# Designing a nanobody against a FeoA-like domain

The surface this nanobody covers is made of two short helical stretches, an exposed strand edge and glycine-rich loops, with arginines beside a hydrophobic patch. It belongs to a ferrous iron transporter FeoA-like domain-containing protein from Marispirochaeta.

Target: MESGINHPDHQLISLADVPPGAEVRIRSLRGGRGMRQRLLDLGVVPGEKIRVIRGGRGMPHVLMVKTSKIMLGHGIVRHILVSLSSSEDPPEEQN

Starting nanobody: QVQLQESGGGLVQAGGSLRLSCAVSGSVFRINLMDWYRQAPGKQRELVASLEDDGTTEYADSVKGRFTITRDNAKNTVYLQMNSLKPEDTAVYYCHADADLSGIRFAILDYWGQGTQVTVSS

In silico complex, binder last:
């Protein structure tokens, strides 16, 4: 359903396409139940802000999730859908 | 120790078919996805086909309709059926998996095979 709150300025991109240094907000996780549960256990949760520390062609992705660094393989990062974090967006993990 | 073993490569005439296999061995807690990549001389490695743990498949545009990825979950083996092969499909094909190992909590690791050569002649 394309309501008025789903404007293109919140377009989802794959975490695989996010350059190092960028901050993003997790929007959804694709994949099977096992893979999604594993990501949730690592703190890769819809609504969470994360920062890409390292990534790119031929390199594993290293993410900063809260205060922990996690490493994700090339395949799984394609299944993490994110939006680029705006400086005006409030952090969702302040609770 | 986790290892990926490709087989089924070789020389084939244009228009022909090959079936690649990739078996995962070793102590693996969970295979999250299995992929095929390929690398032609002087080119970057590119994703060819991907099979997620829920059965979802993805294909590079250049192979859609010609290649099919499947798996045998009981054997942790993935297959790539390659039909209507063209000379531009010539490459080393690599099996890839993202997997969890027991005892590794902050990483989901990449595993790569050594590759199998596919050569398509005119």
């Amino acid at each position: 359903m394309e309501s008025g709150i789903n404007h293109p300025d919140h377009q989802l991109i794959s975490l695989a396409d996010v350059p190092p240094g960028a901050e993003v907000r997790i929007r959804s996780l694709r994949g099977g139940r096992g893979m999604r549960q594993r990501l949730l256990d690592l703190g890769v949760v819809p609504g969470e802000k994360i920062r890409v520390i390292r990534g790119g062609r031929g390199m594993p992705h290293v993410l900063m999730v809260k205060t922990s660094k996690i490493m994700l393989g090339h395949g799984i990062v394609r299944h993490i859908l994110v939006s680029l974090s705006s400086s005006e967006d409030p952090p969702e993990e302040q609770n | 120790q986790v290892q990926l073993q490709e087989s089924g490569g070789g020389l084939v005439q244009a228009g022909g078919s090959l079936r690649l296999s990739c078996a995962v061995s070793g102590s693996v807690f969970r295979i999250n996805l299995m992929d095929w990549y390929r690398q032609a001389p002087g080119k970057q490695r590119e994703l060819v086909a991907s099979l997620e743990d829920d059965g979802t498949t993805e294909y590079a545009d250049s192979v859609k309709g010609r290649f099919t990825i499947t798996r045998d979950n009981a054997k942790n083996t993935v297959y790539l059926q390659m039909n209507s092969l063209k000379p531009e499909d010539t490459a080393v094909y690599y099996c890839h998996a993202d997997a969890d190992l027991s005892g590794i909590r902050f990483a989901i690791l990449d595993y790569w095979g050594q590759g199998t050569q596919v050569t398509v002649s005119s």

All structures and binding effects here come from computation, with nothing measured. Numbering runs sequentially along each chain, without an antibody scheme. Changes are always in the binder, and each candidate is compared with the template, the best design up to that point.

## CDR3 and the target's two arginines, R38 and R78

The first candidate, I104L in CDR3, leaves predicted affinity about where it was. The isoleucine has no steady target contact and the leucine only grazes target R38, so little is exchanged.

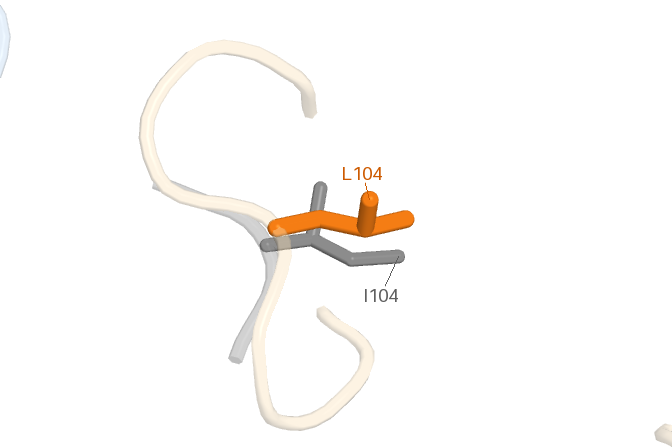
I104L, with no target residue near enough to draw; close-ups show old side chains in gray, new ones in orange and target residues in blue. Throughout, dashed lines are the polar contacts of just the one model drawn; only those that persist from model to model count as bonds in the text.

D110A, also in CDR3, is predicted to bind about as well as the template. The aspartate packs against target G73 and H74 and hydrogen-bonds to the side chain and backbone of H74. Alanine keeps only the G73 contact, which suggests that those bonds barely repay the cost of stripping water from a carboxylate.

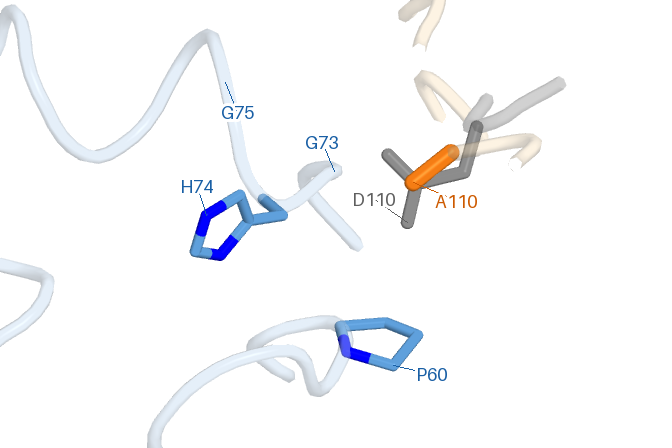
D110A beside target P60, G73, H74 and G75.

D35W+D100E is computed to be unfavorable. In the template, D35 in CDR1 forms a salt bridge with target R78, and D100 in CDR3 forms one with target R38. Tryptophan replaces a charge with bulk, while glutamate moves a charge outward. The candidate has no reliable pose, and either change could be responsible.

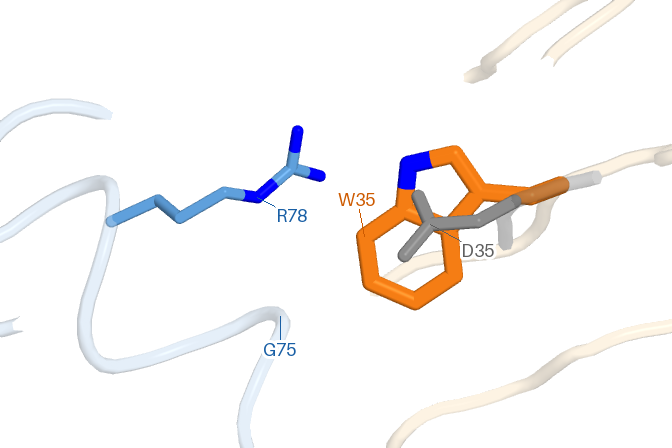
D35W with target G75 and R78.

Predicted affinity also falls with D35Y+F106L, again without a trustworthy pose. Tyrosine cannot supply the charge that pairs with target R78. The CDR3 residue F106 normally rests on target I70 and makes a backbone hydrogen bond with target M71, but this pair cannot separate the two effects.

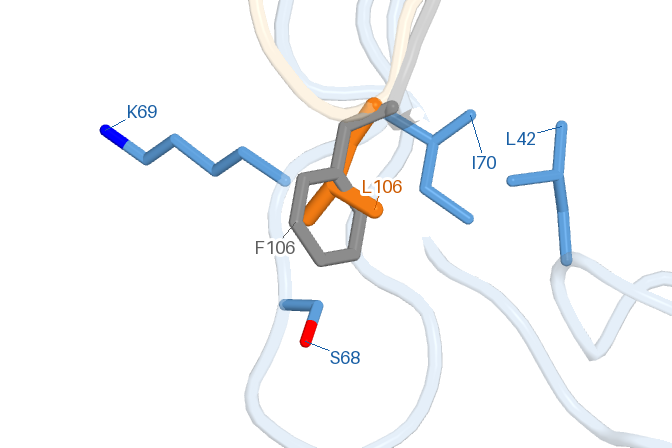
F106L near target L42, K69 and I70.

## CDR2 and the target backbone

E52Q makes no clear difference to predicted binding. This CDR2 glutamate packs on target G31 and H79 and hydrogen-bonds to H79. Glutamine stays against G31 and bonds to the backbone of target G32 instead, apparently an even trade that needs no negative charge.

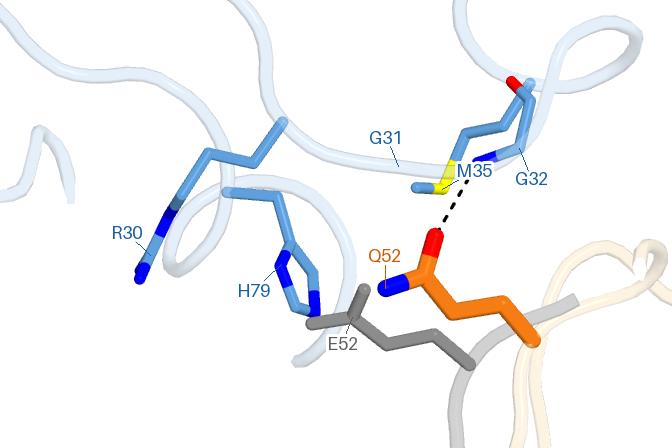
E52Q among target G31, G32, M35 and H79.

D35V+D98E is predicted to weaken binding, and its pose is uncertain. Valine gives up the salt bridge to target R78. D98 in CDR3 sits against target G73 and G75 and hydrogen-bonds to the backbone of G75 and I76, at the start of a helix. A longer glutamate may overshoot that spot, though neither change is tested alone.

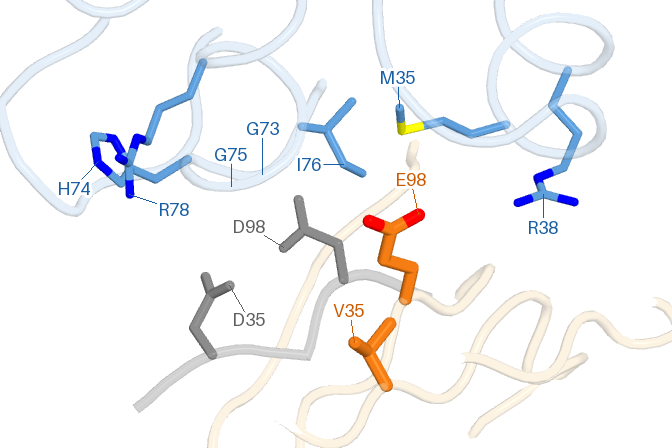
D98E and D35V with target G73, G75, I76 and R78.

With D98N+R105Y, both in CDR3, predicted affinity holds roughly steady. N98 packs on target I76 but lacks the aspartate's backbone bonds, while binder D110 picks up one to target G75. Position 105 trades its backbone bond to target R38 for packing on target L42 and a bond to the backbone of target D41. Gains and losses may cancel.

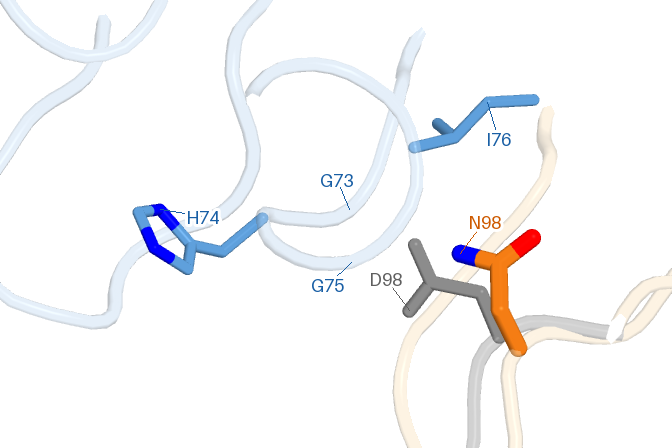
D98N beside target G73, H74, G75 and I76.

D53Y in CDR2 is predicted to bind better and becomes the template. The aspartate only brushes target G32, G34 and M35, and the tyrosine has no steady target contact, so the contacts do not explain the gain.

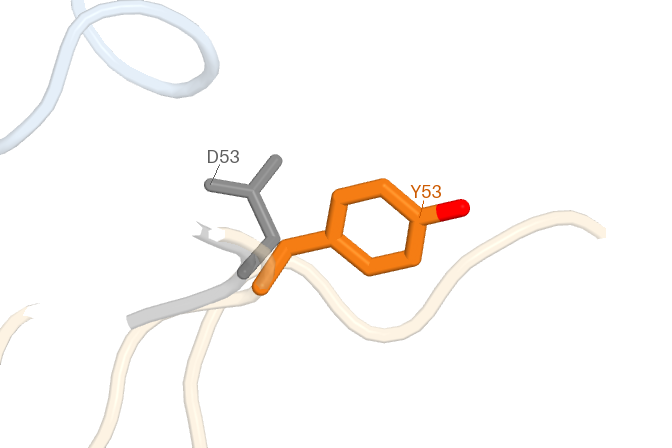
D53Y, with the old binder laid onto the new pose and no target residue near enough to draw.

## Along the strand edge and its neighboring loops

R30G+A107G is predicted to bind worse. Binder R30 in CDR1 loses a faint contact with target G34, and position 107 in CDR3 shifts its light touch from target R38 and M71 to L42 and M71. Binder I108 stops packing on R38, while binder D100 gains packing there. The glycines may loosen their loops, making them costlier to order on binding.

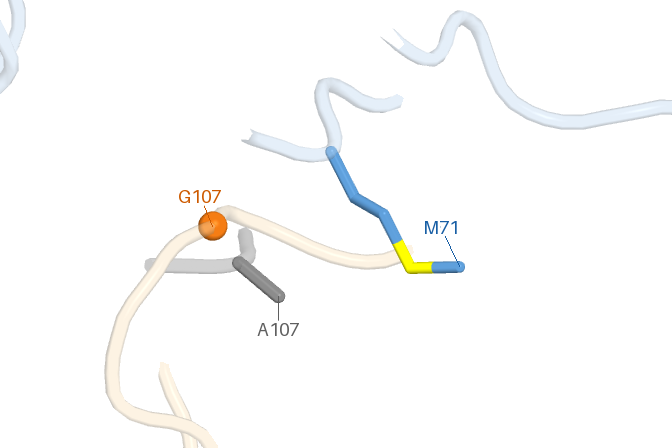
A107G next to target M71.

Predicted affinity rises with D110N, which joins D53Y in the template. Asparagine retains the packing on target G73 and H74 and the bond to the H74 backbone. It drops the bond to the H74 side chain but reaches target P60 and the backbone of target G58. Elsewhere, binder N32 and L33 settle on target I76 and framework Y37 bonds to H74, although binder E52 loses its bond to target H79.

Since alanine made no difference here, removing the charge seems insufficient. The amide's ability to donate hydrogen bonds probably matters.

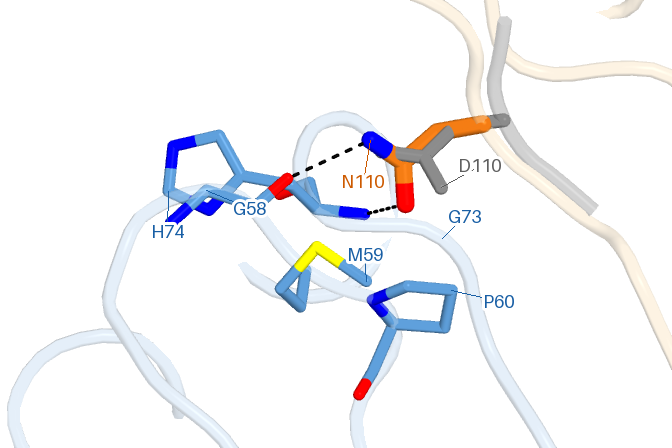
D110N among target G58, M59, P60, G73 and H74.

D100V+R105S is computed to be unfavorable. Valine loses the salt bridge to target R38 and finds no steady replacement, while serine only skims target R38 and L42, without the former backbone bond. Binder I108 also comes off R38. Losing hold of that arginine is a plausible cause, though the two changes cannot be weighed separately.

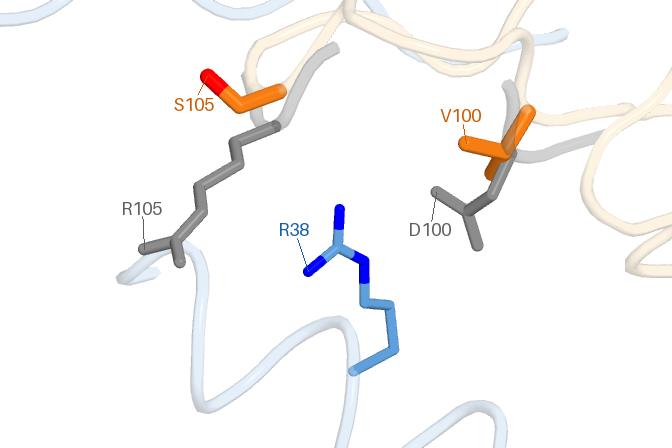
R105S and D100V around target R38.

On its own, F106L is predicted to be neutral. Leucine preserves the backbone bond to target M71, which needs no aromatic ring, and packs on target I70, while binder L33 slips off target I76. This points toward D35Y as the trouble in the earlier pair, although the template has since changed.

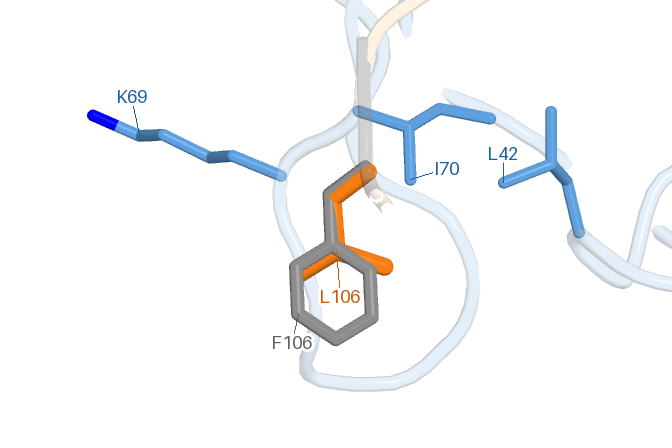
F106L with target L42, K69 and I70.

## CDR1, CDR2 and the target's helices

L33R is predicted to bind far worse. This CDR1 leucine nestles against target M35, G75 and I76, and the arginine candidate has no reliable pose. A long, positive side chain is probably a poor fit for a hydrophobic patch so near target R78.

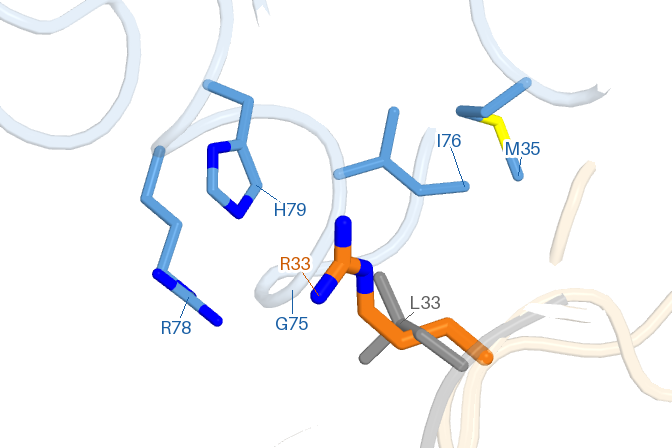
L33R facing target M35, G75, I76, R78 and H79.

Predicted affinity falls sharply with D35N+D100G, and no dependable pose emerges. The pair removes the salt bridges to both target R78 and R38. Asparagine keeps the aspartate's shape, so charge looks important, but the glycine could also contribute by loosening CDR3.

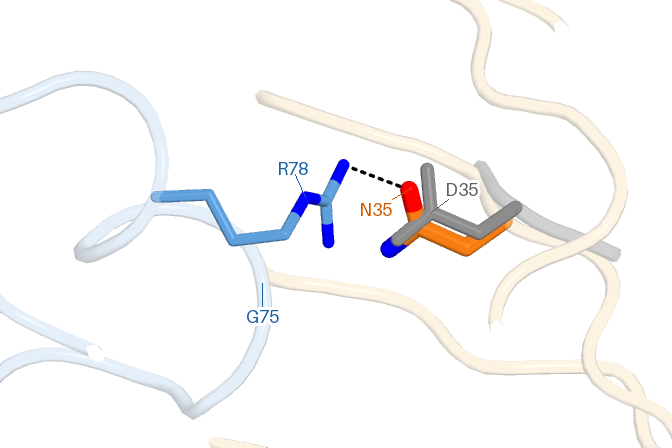
D35N near target G75 and R78.

L33T+T56Y is predicted to weaken binding. Threonine barely reaches target M35 and I76, where leucine packs well. In CDR2, Y56 turns a faint touch on target G32 into packing on G31 and G32, and binder D54 bonds to the backbone of target G34. However, binder D35 and Y37 both release target R78, and binder N32 leaves target I76. New contacts at the rim seem not to offset these central losses.

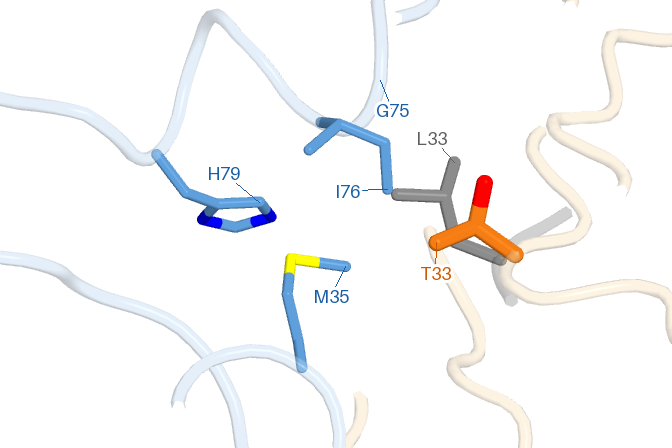
L33T with target M35, G75, I76 and H79.

E52Y is computed to be unfavorable. In this template the glutamate packs on target G31 and M35 and bonds to the backbone of target G32. Tyrosine keeps G31 but otherwise turns to target H79, packing and hydrogen-bonding there. Binder N32 loses target I76 and binder L33 loses target M35, so the ring may disturb neighbors that the slimmer glutamine leaves in place.

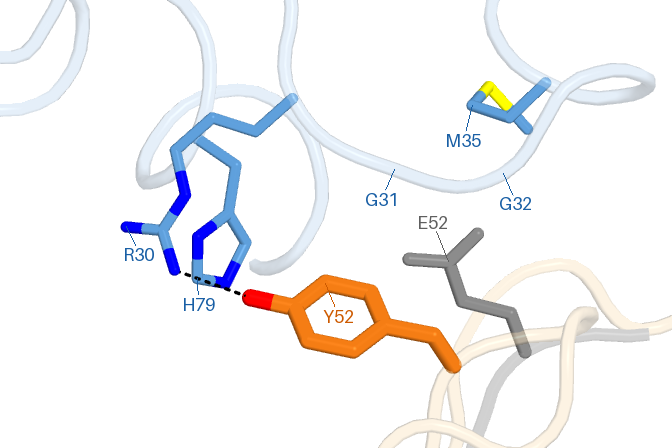
E52Y among target G31, G32, M35 and H79.

D35P is predicted to weaken binding severely. The salt bridge to target R78 gives way to a glancing contact with target G75. Binder H96 gains a bond to the G75 backbone, but binder N32 and I108 lose target I76, and binder L109 loses target M71. Proline may distort the backbone as well as remove the charge, yet the result fits the predicted losses in every pair that replaces D35.

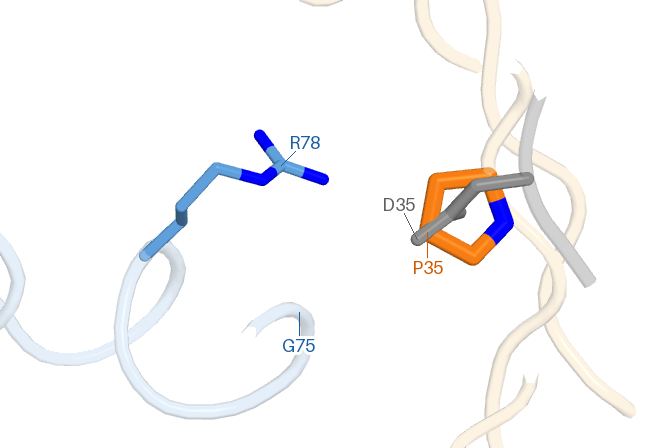
D35P beside target G75 and R78.

N32F+Y53D is predicted to strengthen binding and becomes the template. In CDR1, N32 packs only on target I76, whereas phenylalanine spreads across target G34, M35, R38 and I76. Position 53 returns to aspartate, with no steady target contact before or after. Binder L33 adds target H79, and binder A107 packs on target M71 and makes a backbone bond to R38. Better coverage of the hydrophobic patch is a likely explanation, though N32F is never tested alone.

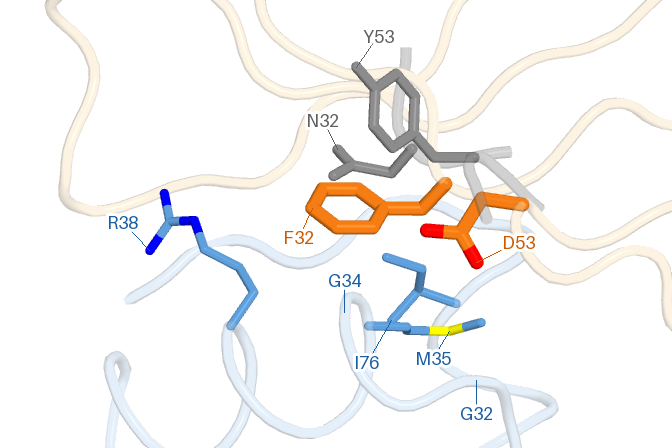
N32F and Y53D with target G32, G34, M35, R38 and I76.

## The whole interface

That candidate is the best overall, differing from the start by N32F+D110N. It is predicted to bind far better than the starting nanobody, with moderate confidence in the modelled interface.

Final nanobody: QVQLQESGGGLVQAGGSLRLSCAVSGSVFRIFLMDWYRQAPGKQRELVASLEDDGTTEYADSVKGRFTITRDNAKNTVYLQMNSLKPEDTAVYYCHADADLSGIRFAILNYWGQGTQVTVSS

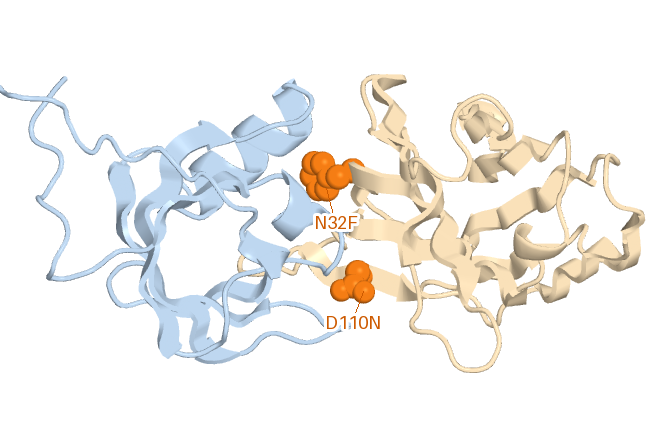
The final complex, with the target in pale blue, the binder in pale orange and side chains that differ from the start as orange spheres.

The predictions favor acidic partners for the target's arginines: binder D35 for R78 and, on evidence from paired changes only, binder D100 for R38. They favor hydrophobic side chains over target M35 and I76, supplied by binder L33 and F32, with binder I108 covering target L42, L72 and I76. At binder position 110 they prefer a neutral amide that bridges the target's G58 and H74 loops.

CDR3 holds the strand edge at target M71 through backbone bonds, so binder position 106 accepts phenylalanine or leucine. Binder position 52 suits a slim polar side chain, glutamate or glutamine.

The predictions argue against replacing binder D35, putting a positive charge at 33 or placing tyrosine at 52. Less certainly, they also argue against shrinking binder L33 or adding glycines to the binding loops.